Tuning a minibinder against an EcsC family protein

A phenylalanine juts from a helix of the target, an EcsC family protein from Lactobacillaceae. It lies in a largely nonpolar site, between a proline-containing loop and a cluster of charged residues. The binder was a 63-residue minibinder that laid two helices across this surface.

Target sequence: MDEESDQFLPEIVSKAIKLPGVKVDRRAFLAKTFHQLEGAELAQLVDQGPQSLFGAKDLIKVANRVVLNDTEKSTVFSFAAGLPSTPLAMAGTATADILQYFAFAVRMAQEVAYVFGRPSIFNEDGALTEAGEREVMLYLGAMLGVAAANSGLMLVSRGLGATVGKKMLQATLTKTFWYPLMKKIAGAIGIQVTKKSASSLVTKTVPIIGGIASGGLTFLTFRPMGKRLVKVFSETLQADDQQIIDAENVVVSVE

Starting binder: SEDDDEEIEKLMKQLIAIYERLQAAAKAIASGGGRSSRRAEREFERLKEEAREIIRRLIELLD

In silico complex, binder last:
């Protein structure tokens, strides 16, 4: 594995966050999502997070609705963007925007995280903070079932983010989910993927061979990914001391 | 609503099937000639219009 592979996740997150509509304004999102709240309750919601007003059961319901809505909208966009204008565009090459797929995943992750009371990942200038970048990487890892990411989120949620080794977590997440995800995407569009070719997929548009899969891929994968993230966040609200110790041991052992 | 969610899922599955058929028609156009290519071209345009209508309906349902 070379340095090019180790930079994939930070690079995709950095590029994805710059695409239109990917940044989620935390205050606006919470106000809209919990629209029945006004006055002091709305202020508490924004300032202290939804978990200060609602139990885990209620937050899970809200988050699952957010996941469904986001999946539906992202899927429709993916189908519409992938509709070929001519047979030649479809028969010869077709382009899947891998960056856009991850951008939709990053958007959904922000929304779910805010439902569970995570702070904004942006500084006052609207730029992604270093801590926010780490959180987004953990969100993506959790969405794909990476145990180290789940453990890292538990620690971050309890103020133990300093124990999450950023460099080693980046390398682990790249190996354990980025490459398999690229294979899943490539398989859906009929392309063979190796570790070497997966590196070039991160920063390039890949032609579609064998079929249009980007809308179908979004449809099949986003809701399960979102539900995994909801499950992890709900568990962090309810974790006991032993679960925190176990999470810390997992994160340290990845180093 | 739950009725809308059910219809949305049904339409999404139809789109997956239509996109597979669009690919098949496009391959037939690329490899065929004469009559068979023209038949595949008509099928491609029909499927494209069908997909467009389903997408329009989905956008309406998601509003």
């Amino acid at each position: 594995m070379d340095e090019e592979s180790d930079q994939f996740l930070p690079e995709i997150v950095s590029k994805a966050i710059k695409l239109p509509g990917v940044k989620v304004d935390r205050r606006a999102f919470l106000a809209k999502t919990f629209h029945q709240l006004e006055g002091a309750e709305l202020a508490q919601l924004v300032d202290q997070g939804p978990q200060s007003l609602f139990g885990a059961k209620d937050l899970i319901k809200v988050a699952n609705r957010v996941v469904l809505n986001d999946t539906e909208k992202s899927t429709v966009f993916s189908f519409a963007a992938g509709l070929p204008s001519t047979p030649l565009a479809m028969a010869g090459t077709a382009t899947a925007d891998i960056l856009q797929y991850f951008a939709f995943a990053v958007r959904m992750a922000q929304e779910v995280a805010y439902v569970f009371g995570r702070p904004s990942i942006f500084n006052e200038d609207g730029a992604l903070t270093e801590a926010g970048e780490r959180e987004v990487m953990l969100y993506l890892g959790a969405m794909l079932g990476v145990a180290a990411a789940n453990s890292g989120l538990m620690l971050v949620s309890r103020g133990l983010g300093a124990t999450v080794g950023k460099k080693m977590l980046q390398a682990t997440l790249t190996k354990t989910f980025w490459y398999p995800l690229m294979k899943k995407i490539a398989g859906a569009i009929g392309i063979q993927v190796t570790k070497k070719s997966a590196s070039s997929l991160v920063t390039k548009t890949v032609p579609i061979i064998g079929g249009i899969a980007s809308g179908g891929l979004t449809f099949l994968t986003f809701r399960p990914m979102g539900k995994r993230l909801v499950k992890v966040f709900s568990e962090t609200l309810q974790a006991d001391d032993q679960q925190i110790i176990d999470a810390e041991n997992v994160v340290v052992s990845v180093e | 609503s739950e009725d809308d969610d059910e219809e949305i899922e049904k339409l999404m599955k139809q789109l997956i099937a239509i996109y597979e058929r669009l690919q098949a028609a496009a391959k037939a156009i690329a490899s065929g000639g004469g009559r068979s290519s023209r038949r595949a071209e008509r099928e491609f345009e029909r499927l494209k219009e069908e997909a467009r209508e389903i997408i329009r309906r989905l956008i309406e349902l998601l509003d």

All structures and binding outcomes here were computed, and none was checked by experiment. Substitutions were always made in the binder, and each trial was compared with the best design so far.

Trial 1. F44V, L58Y and L62F altered the second helix. F44 had rested on the target's P84, T86, P87 and M90, L58 on its V76, and L62 on its E72, K73 and V76. With these substitutions, predicted binding fell sharply. No reliable bound structure emerged. Shrinking the loop contact while crowding V76 with rings may have spoiled the fit, but the effects could not be separated.

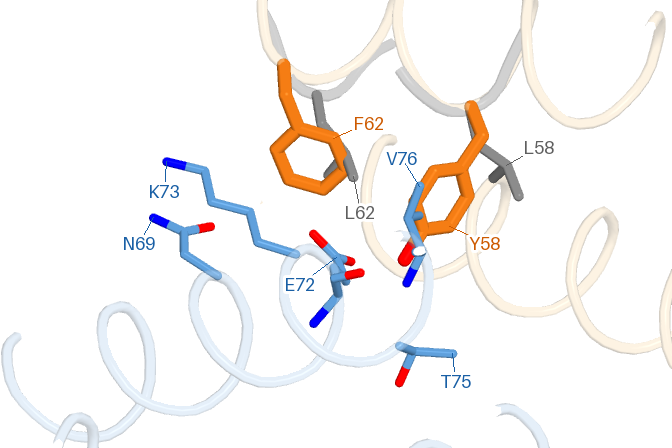
L62F and L58Y near the target's E72, K73 and V76, with old side chains in gray, new ones in orange and target residues in blue. These views use one predicted model apiece and draw its polar contacts as dashes; a bond that most other predictions lack is treated as absent in the text.

Trial 2. D5H and M12F lay in the first helix. D5 had formed a salt bridge with the target's R65 but sat close to its like-charged E72, while M12 had touched the target's E72, T75, V76, F79 and F219. The variant gained predicted affinity and became the best design so far. H5 gave up the salt bridge, leaned on the target's L68 and hydrogen-bonded to E72. F12 kept the methionine's partners, and the binder's K48 and R52 picked up contacts with the target's loop. Relief of charge repulsion and a rigid ring in an aromatic patch could each have helped.

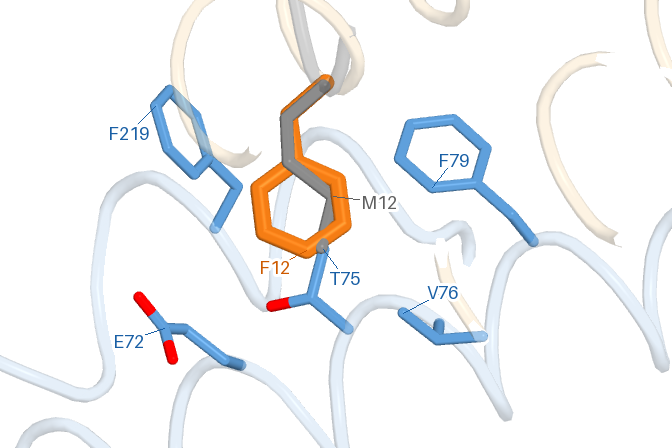
M12F among the target's E72, T75, V76, F79 and F219.

Trial 3. K13Y and E20Q, in the first helix, came with K48R in the second. K13 and E20 had no steady partners in the best design so far, whereas K48 lay against the target's L83 and S85 and hydrogen-bonded to the S85 backbone. This variant was expected to bind more tightly, and all three substitutions were carried forward. Y13 settled on the target's F219, Q20 grazed its I212, and R48 kept the loop packing while moving the hydrogen bond to the P84 backbone. Aromatic packing and arginine's suitability for backbone carbonyls were both plausible reasons, though neither was tested alone.

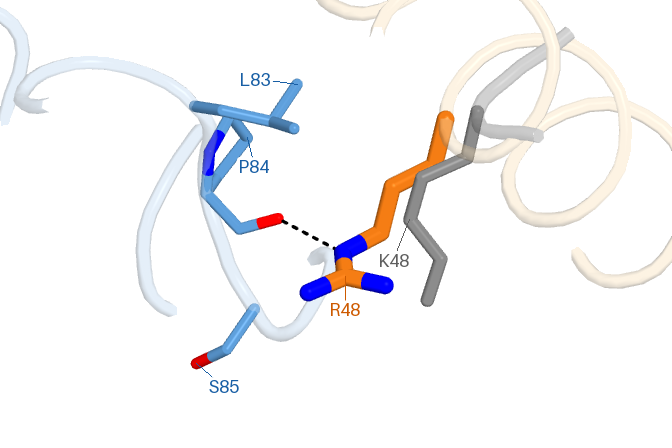
K48R beside the target's L83, P84 and S85.

Trial 4. Q23K and R52K put a lysine in each helix. Q23 had rested against the target's M90, and R52 had only brushed its L83. The predicted outcome was essentially no change, so neither was kept. K23 barely reached M90, while K52 lay more fully on L83. A small loss may have offset a small gain, or both contacts may have mattered little.

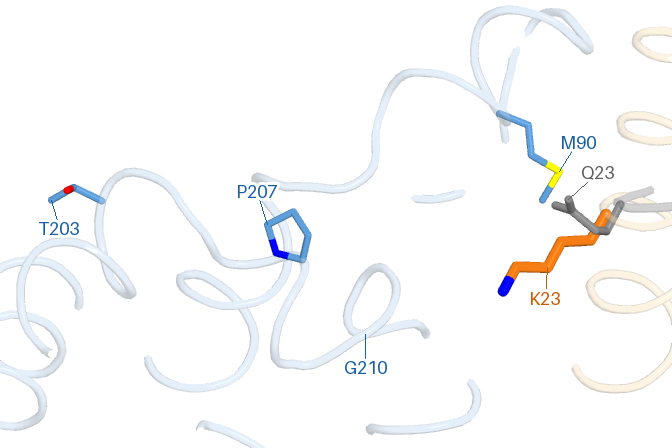
Q23K near the target's M90, T203, P207 and G210.

Trial 5. L22M, in the first helix, was paired with R52K. L22 had lightly touched the target's L83 and M90, and R52 its L83. With both in place, computed binding stayed put, and the pair was set aside. The flexible M22 reached the target's P84 and M90, and K52 again met L83. Closer contact here apparently added little.

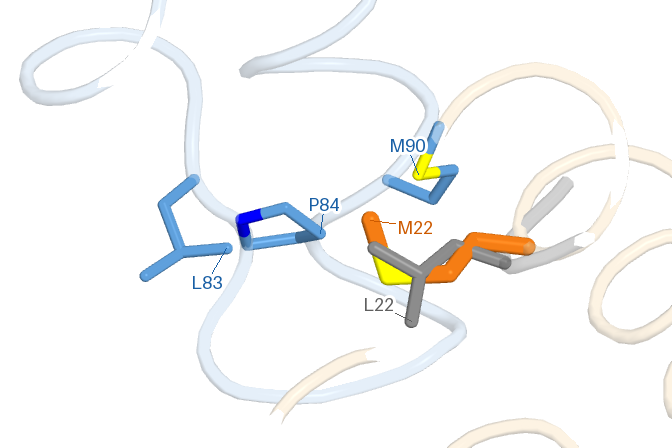
L22M with the target's L83, P84 and M90.

Trial 6. A24I, in the first helix, accompanied R52K. A24 had no regular contact with the target, and R52 skimmed the target's L83. The variant kept its predicted affinity and was not adopted. I24 also stayed clear of the target, so its added bulk had nothing to bury against. K52 packed on L83 without evident benefit.

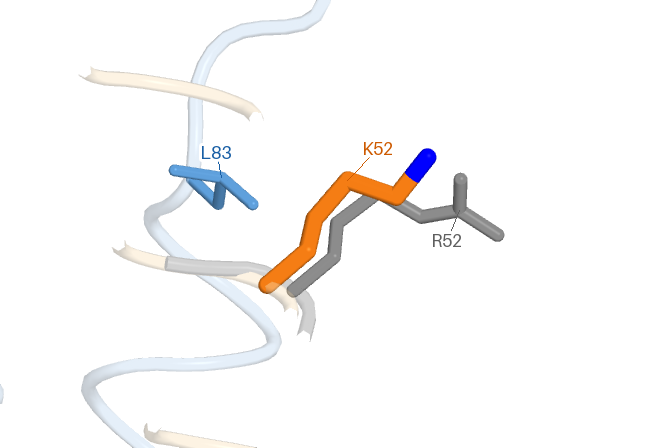
R52K next to the target's L83.

Trial 7. L22M, A26S and S36V were combined. L22 had grazed the target's L83 and M90, A26 had nestled against its P87 and M90, and S36, in the second helix, had no steady partner. The variant was expected to match the best design so far, which stayed in place. M22 met the target's P84 and M90, and V36 made no lasting contact. S26 preserved the alanine's packing and added a hydrogen bond to the P87 backbone, which perhaps only repaid the cost of taking a hydroxyl out of water.

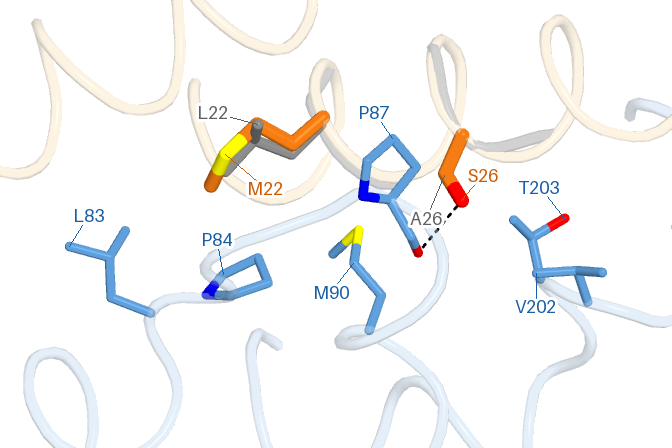
A26S and L22M near the target's L83, P84, P87 and M90.

Trial 8. Q20K, K27S and F44W came next. Q20 had brushed the target's I212, K27 in the first helix had no steady contact, and F44 covered the target's P84, T86, P87 and M90. The computed result was about the same binding, and nothing was retained. Neither K20 nor S27 engaged the target. W44 stayed on the loop, trading M90 for S85, and the binder's H5 lost its packing on the target's E72. The loop seemed to accept a larger ring without rewarding it.

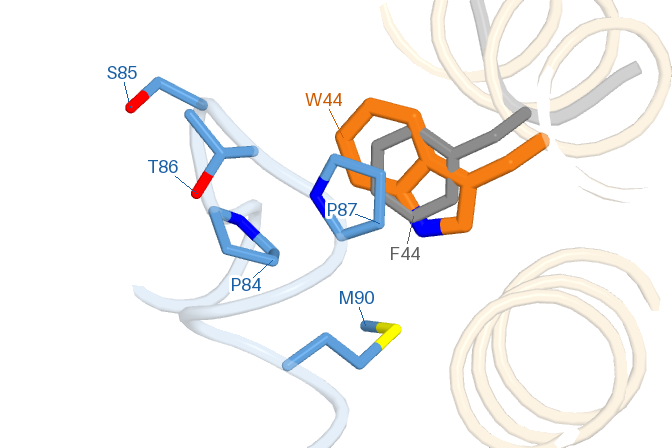
F44W against the target's P84, S85, T86, P87 and M90.

Trial 9. L22K and L62P replaced two leucines. L22 had just reached the target's L83 and M90, while L62, near the end of the second helix, sat on its E72, K73 and V76. Once they were made, predicted binding dropped steeply, and the pair was discarded. The complex could not be modelled with confidence. Lysine brought charge to a nonpolar spot and proline tends to disrupt helices, so either could have been responsible.

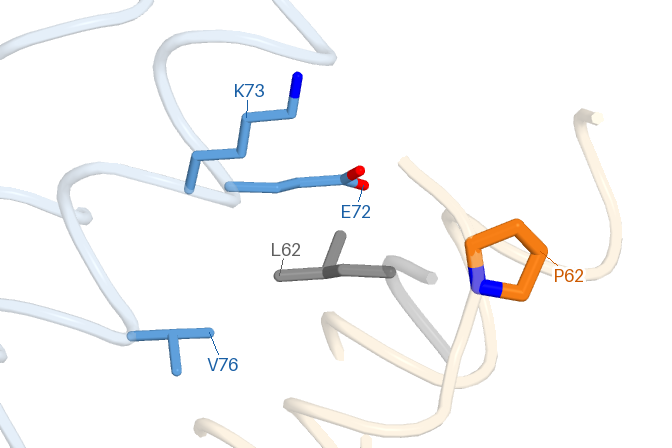
L62P near the target's E72, K73 and V76.

Trial 10. I16E, L22I and L58R spanned both helices. I16 had pressed on the target's G216 and F219, L22 had skimmed its L83 and M90, and L58 had covered its V76. The variant lost much of its predicted affinity and was dropped. Its placement on the target was uncertain. Burying charges against glycine, phenylalanine and valine would be costly, although a role for L22I could not be excluded.

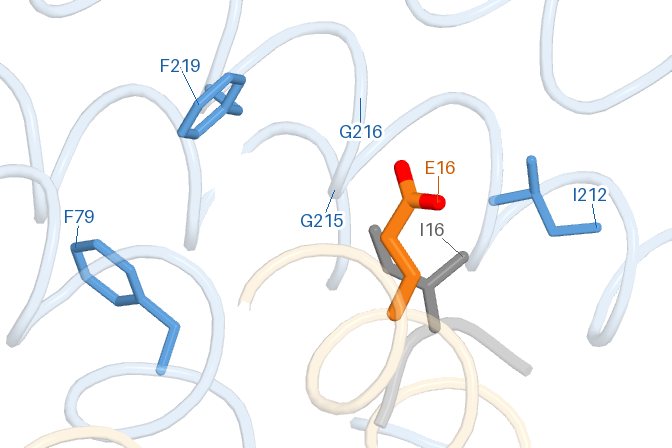
I16E near the target's F79, I212, G216 and F219.

Trial 11. R52Y and L62Y placed tyrosines in the second helix. R52 had glanced off the target's L83, and L62 had packed against its E72, K73 and V76. This variant was expected to bind more weakly and was not kept. Y52 lay on L83, while Y62 hydrogen-bonded to E72 and retained V76 but lost K73. The binder's E9 also gained a salt bridge to the target's R223, and its Y19 a hydrogen bond to the L83 backbone. These mostly added contacts did not explain the decline.

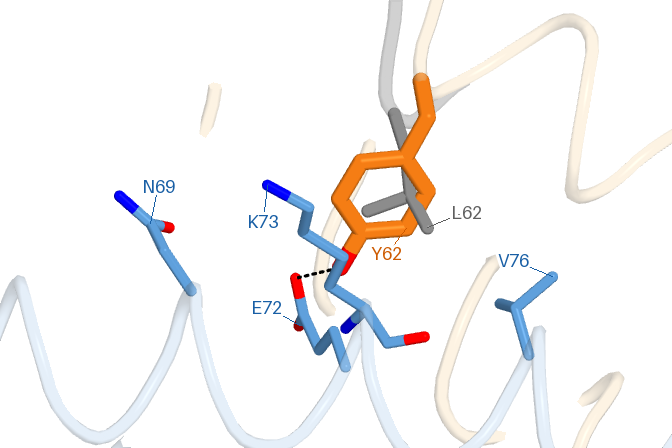
L62Y with the target's N69, E72, K73 and V76.

Trial 12. Y19M and K27L, in the first helix, joined L62M. Y19 had hydrogen-bonded to the backbone of the target's F79 and packed against F79, G82, L83 and G211. K27 had no steady partner, and L62 touched the target's E72, K73 and V76. The predicted outcome was a large decline, and the set was rejected. M19 touched only the target's F79 and I212, without the hydrogen bond. L27 grazed the target's V206, M62 kept the leucine's partners, and the binder's A51 met L83. Losing the tyrosine's ring and hydroxyl was the likeliest cause, though it was not isolated.

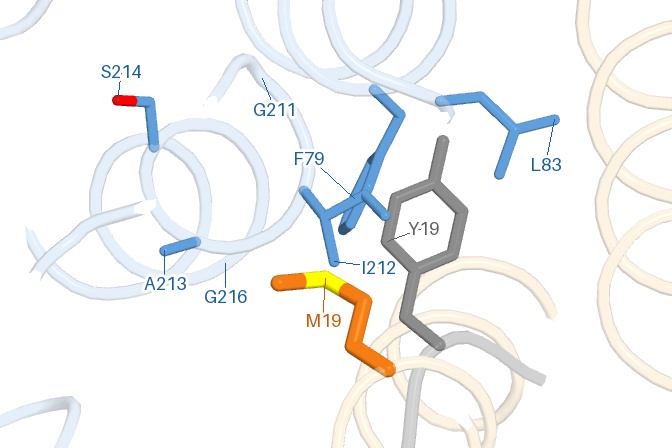
Y19M near the target's F79, L83, G211 and I212.

Trial 13. F12W and F44W enlarged a ring in each helix. F12 had sat among the target's E72, T75, V76, F79 and F219, and F44 on its P84, T86, P87 and M90. With both tryptophans, computed binding went far down, and neither was kept. No trustworthy pose was found. Since F44W had been tolerated in trial 8, suspicion fell on W12, which may have been too large for a space that held methionine or phenylalanine.

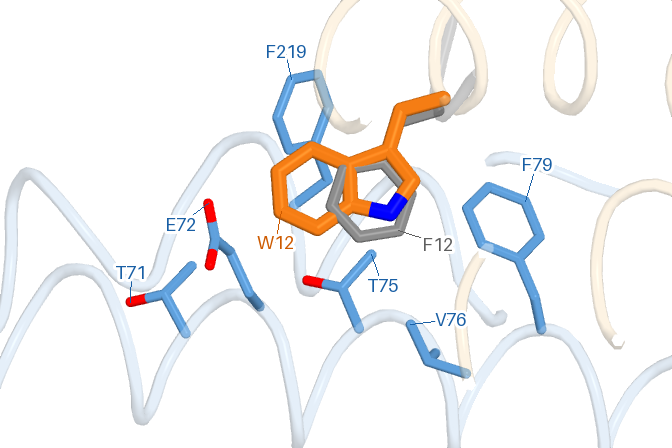
F12W among the target's E72, T75, V76, F79 and F219.

Trial 14. K10S, in the first helix, was tried with R52K. K10 had no consistent target contact, and R52 lightly touched the target's L83. The variant held its predicted affinity and was passed over. S10 likewise stayed off the target, and K52 rested on L83. Both positions appeared indifferent to these changes.

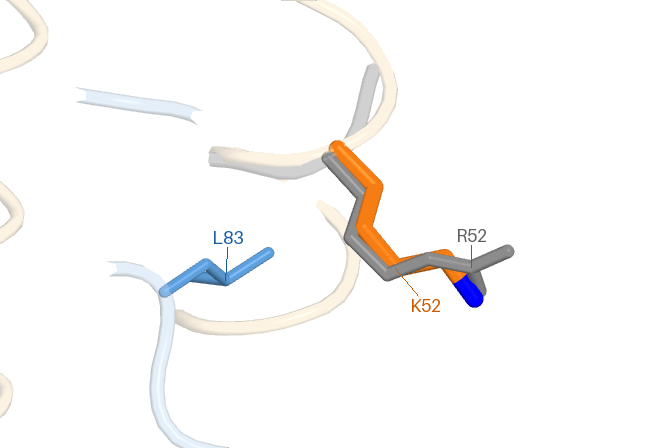
R52K alongside the target's L83.

Trial 15. L15K and A26K introduced lysines into the first helix. L15 had leaned on the target's F79, and A26 on its P87 and M90. The variant was expected to lose a great deal of affinity and was abandoned. It gave no dependable bound structure. Both charges would have faced nonpolar surface, and position 26, which had accepted serine, may have lacked room for a long chain.

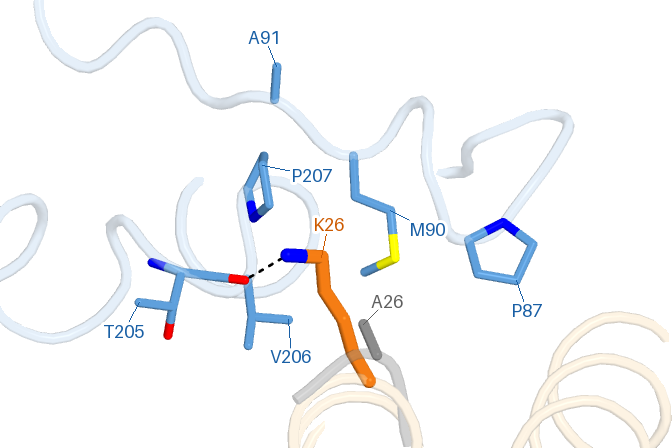
A26K near the target's P87, M90 and A91.

Trial 16. A26S, R52K and L58V were made together. A26 had touched the target's P87 and M90, R52 had brushed its L83, and L58 had lain on its V76. The modelled outcome was no real change, and the best design so far stood. S26 again hydrogen-bonded to the P87 backbone, and K52 met L83. V58 still reached V76, although the binder's L62 no longer did. A smaller nonpolar side chain seemed sufficient at position 58.

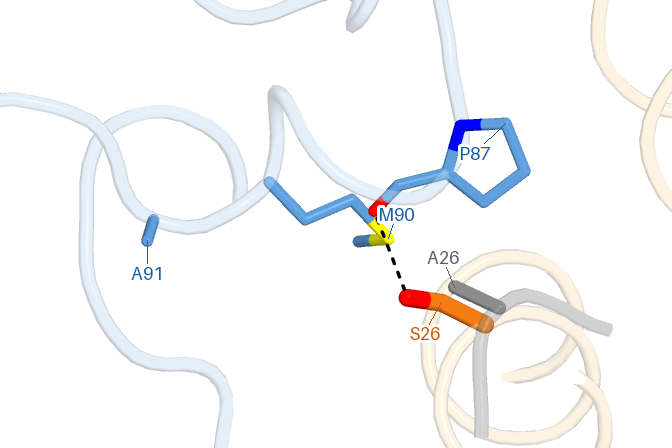
A26S beside the target's P87, M90 and A91.

The best design overall came from trial 3 and carried D5H, M12F, K13Y, E20Q and K48R. It was predicted to bind far better than the starting binder, with a confidently modelled interface.

Final binder: SEDDHEEIEKLFYQLIAIYQRLQAAAKAIASGGGRSSRRAEREFERLREEAREIIRRLIELLD

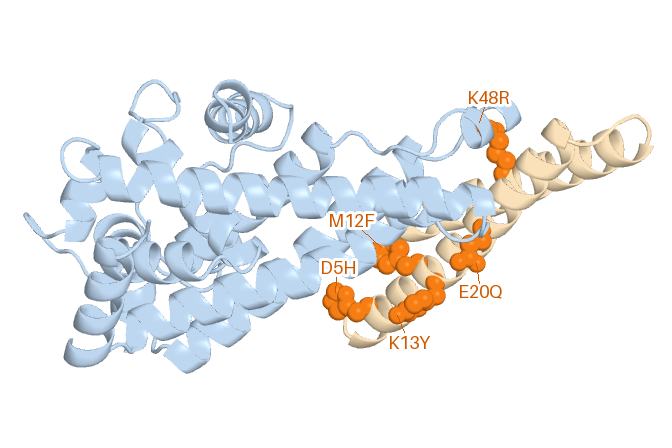
The whole final complex, with the target in pale blue, the binder in pale orange and side chains that differ from the start as orange spheres.

The predictions favored a nonpolar, partly aromatic face over the target's F79 and F219. Binder residues F12, L15, Y19 and I55 surrounded F79, with Y19 also hydrogen-bonding to its backbone, while F12, Y13 and I16 covered F219. At the target's E72, the preferred design offered histidine at position 5 instead of an acid, and beside V76 it kept aliphatic residues at 58 and 62. The target's loop from L83 to P87 suited an aromatic ring at 44, a small residue at 26 and a long hydrogen-bond donor such as arginine at 48.

The predictions argued against charges at binder positions 15, 16, 22, 26 and 58, tryptophan at 12, and replacing Y19 or L62. These warnings were inferences from combined substitutions. Extra contacts around positions 22, 26 and 52 brought no predicted gain, and neither did changes away from the interface.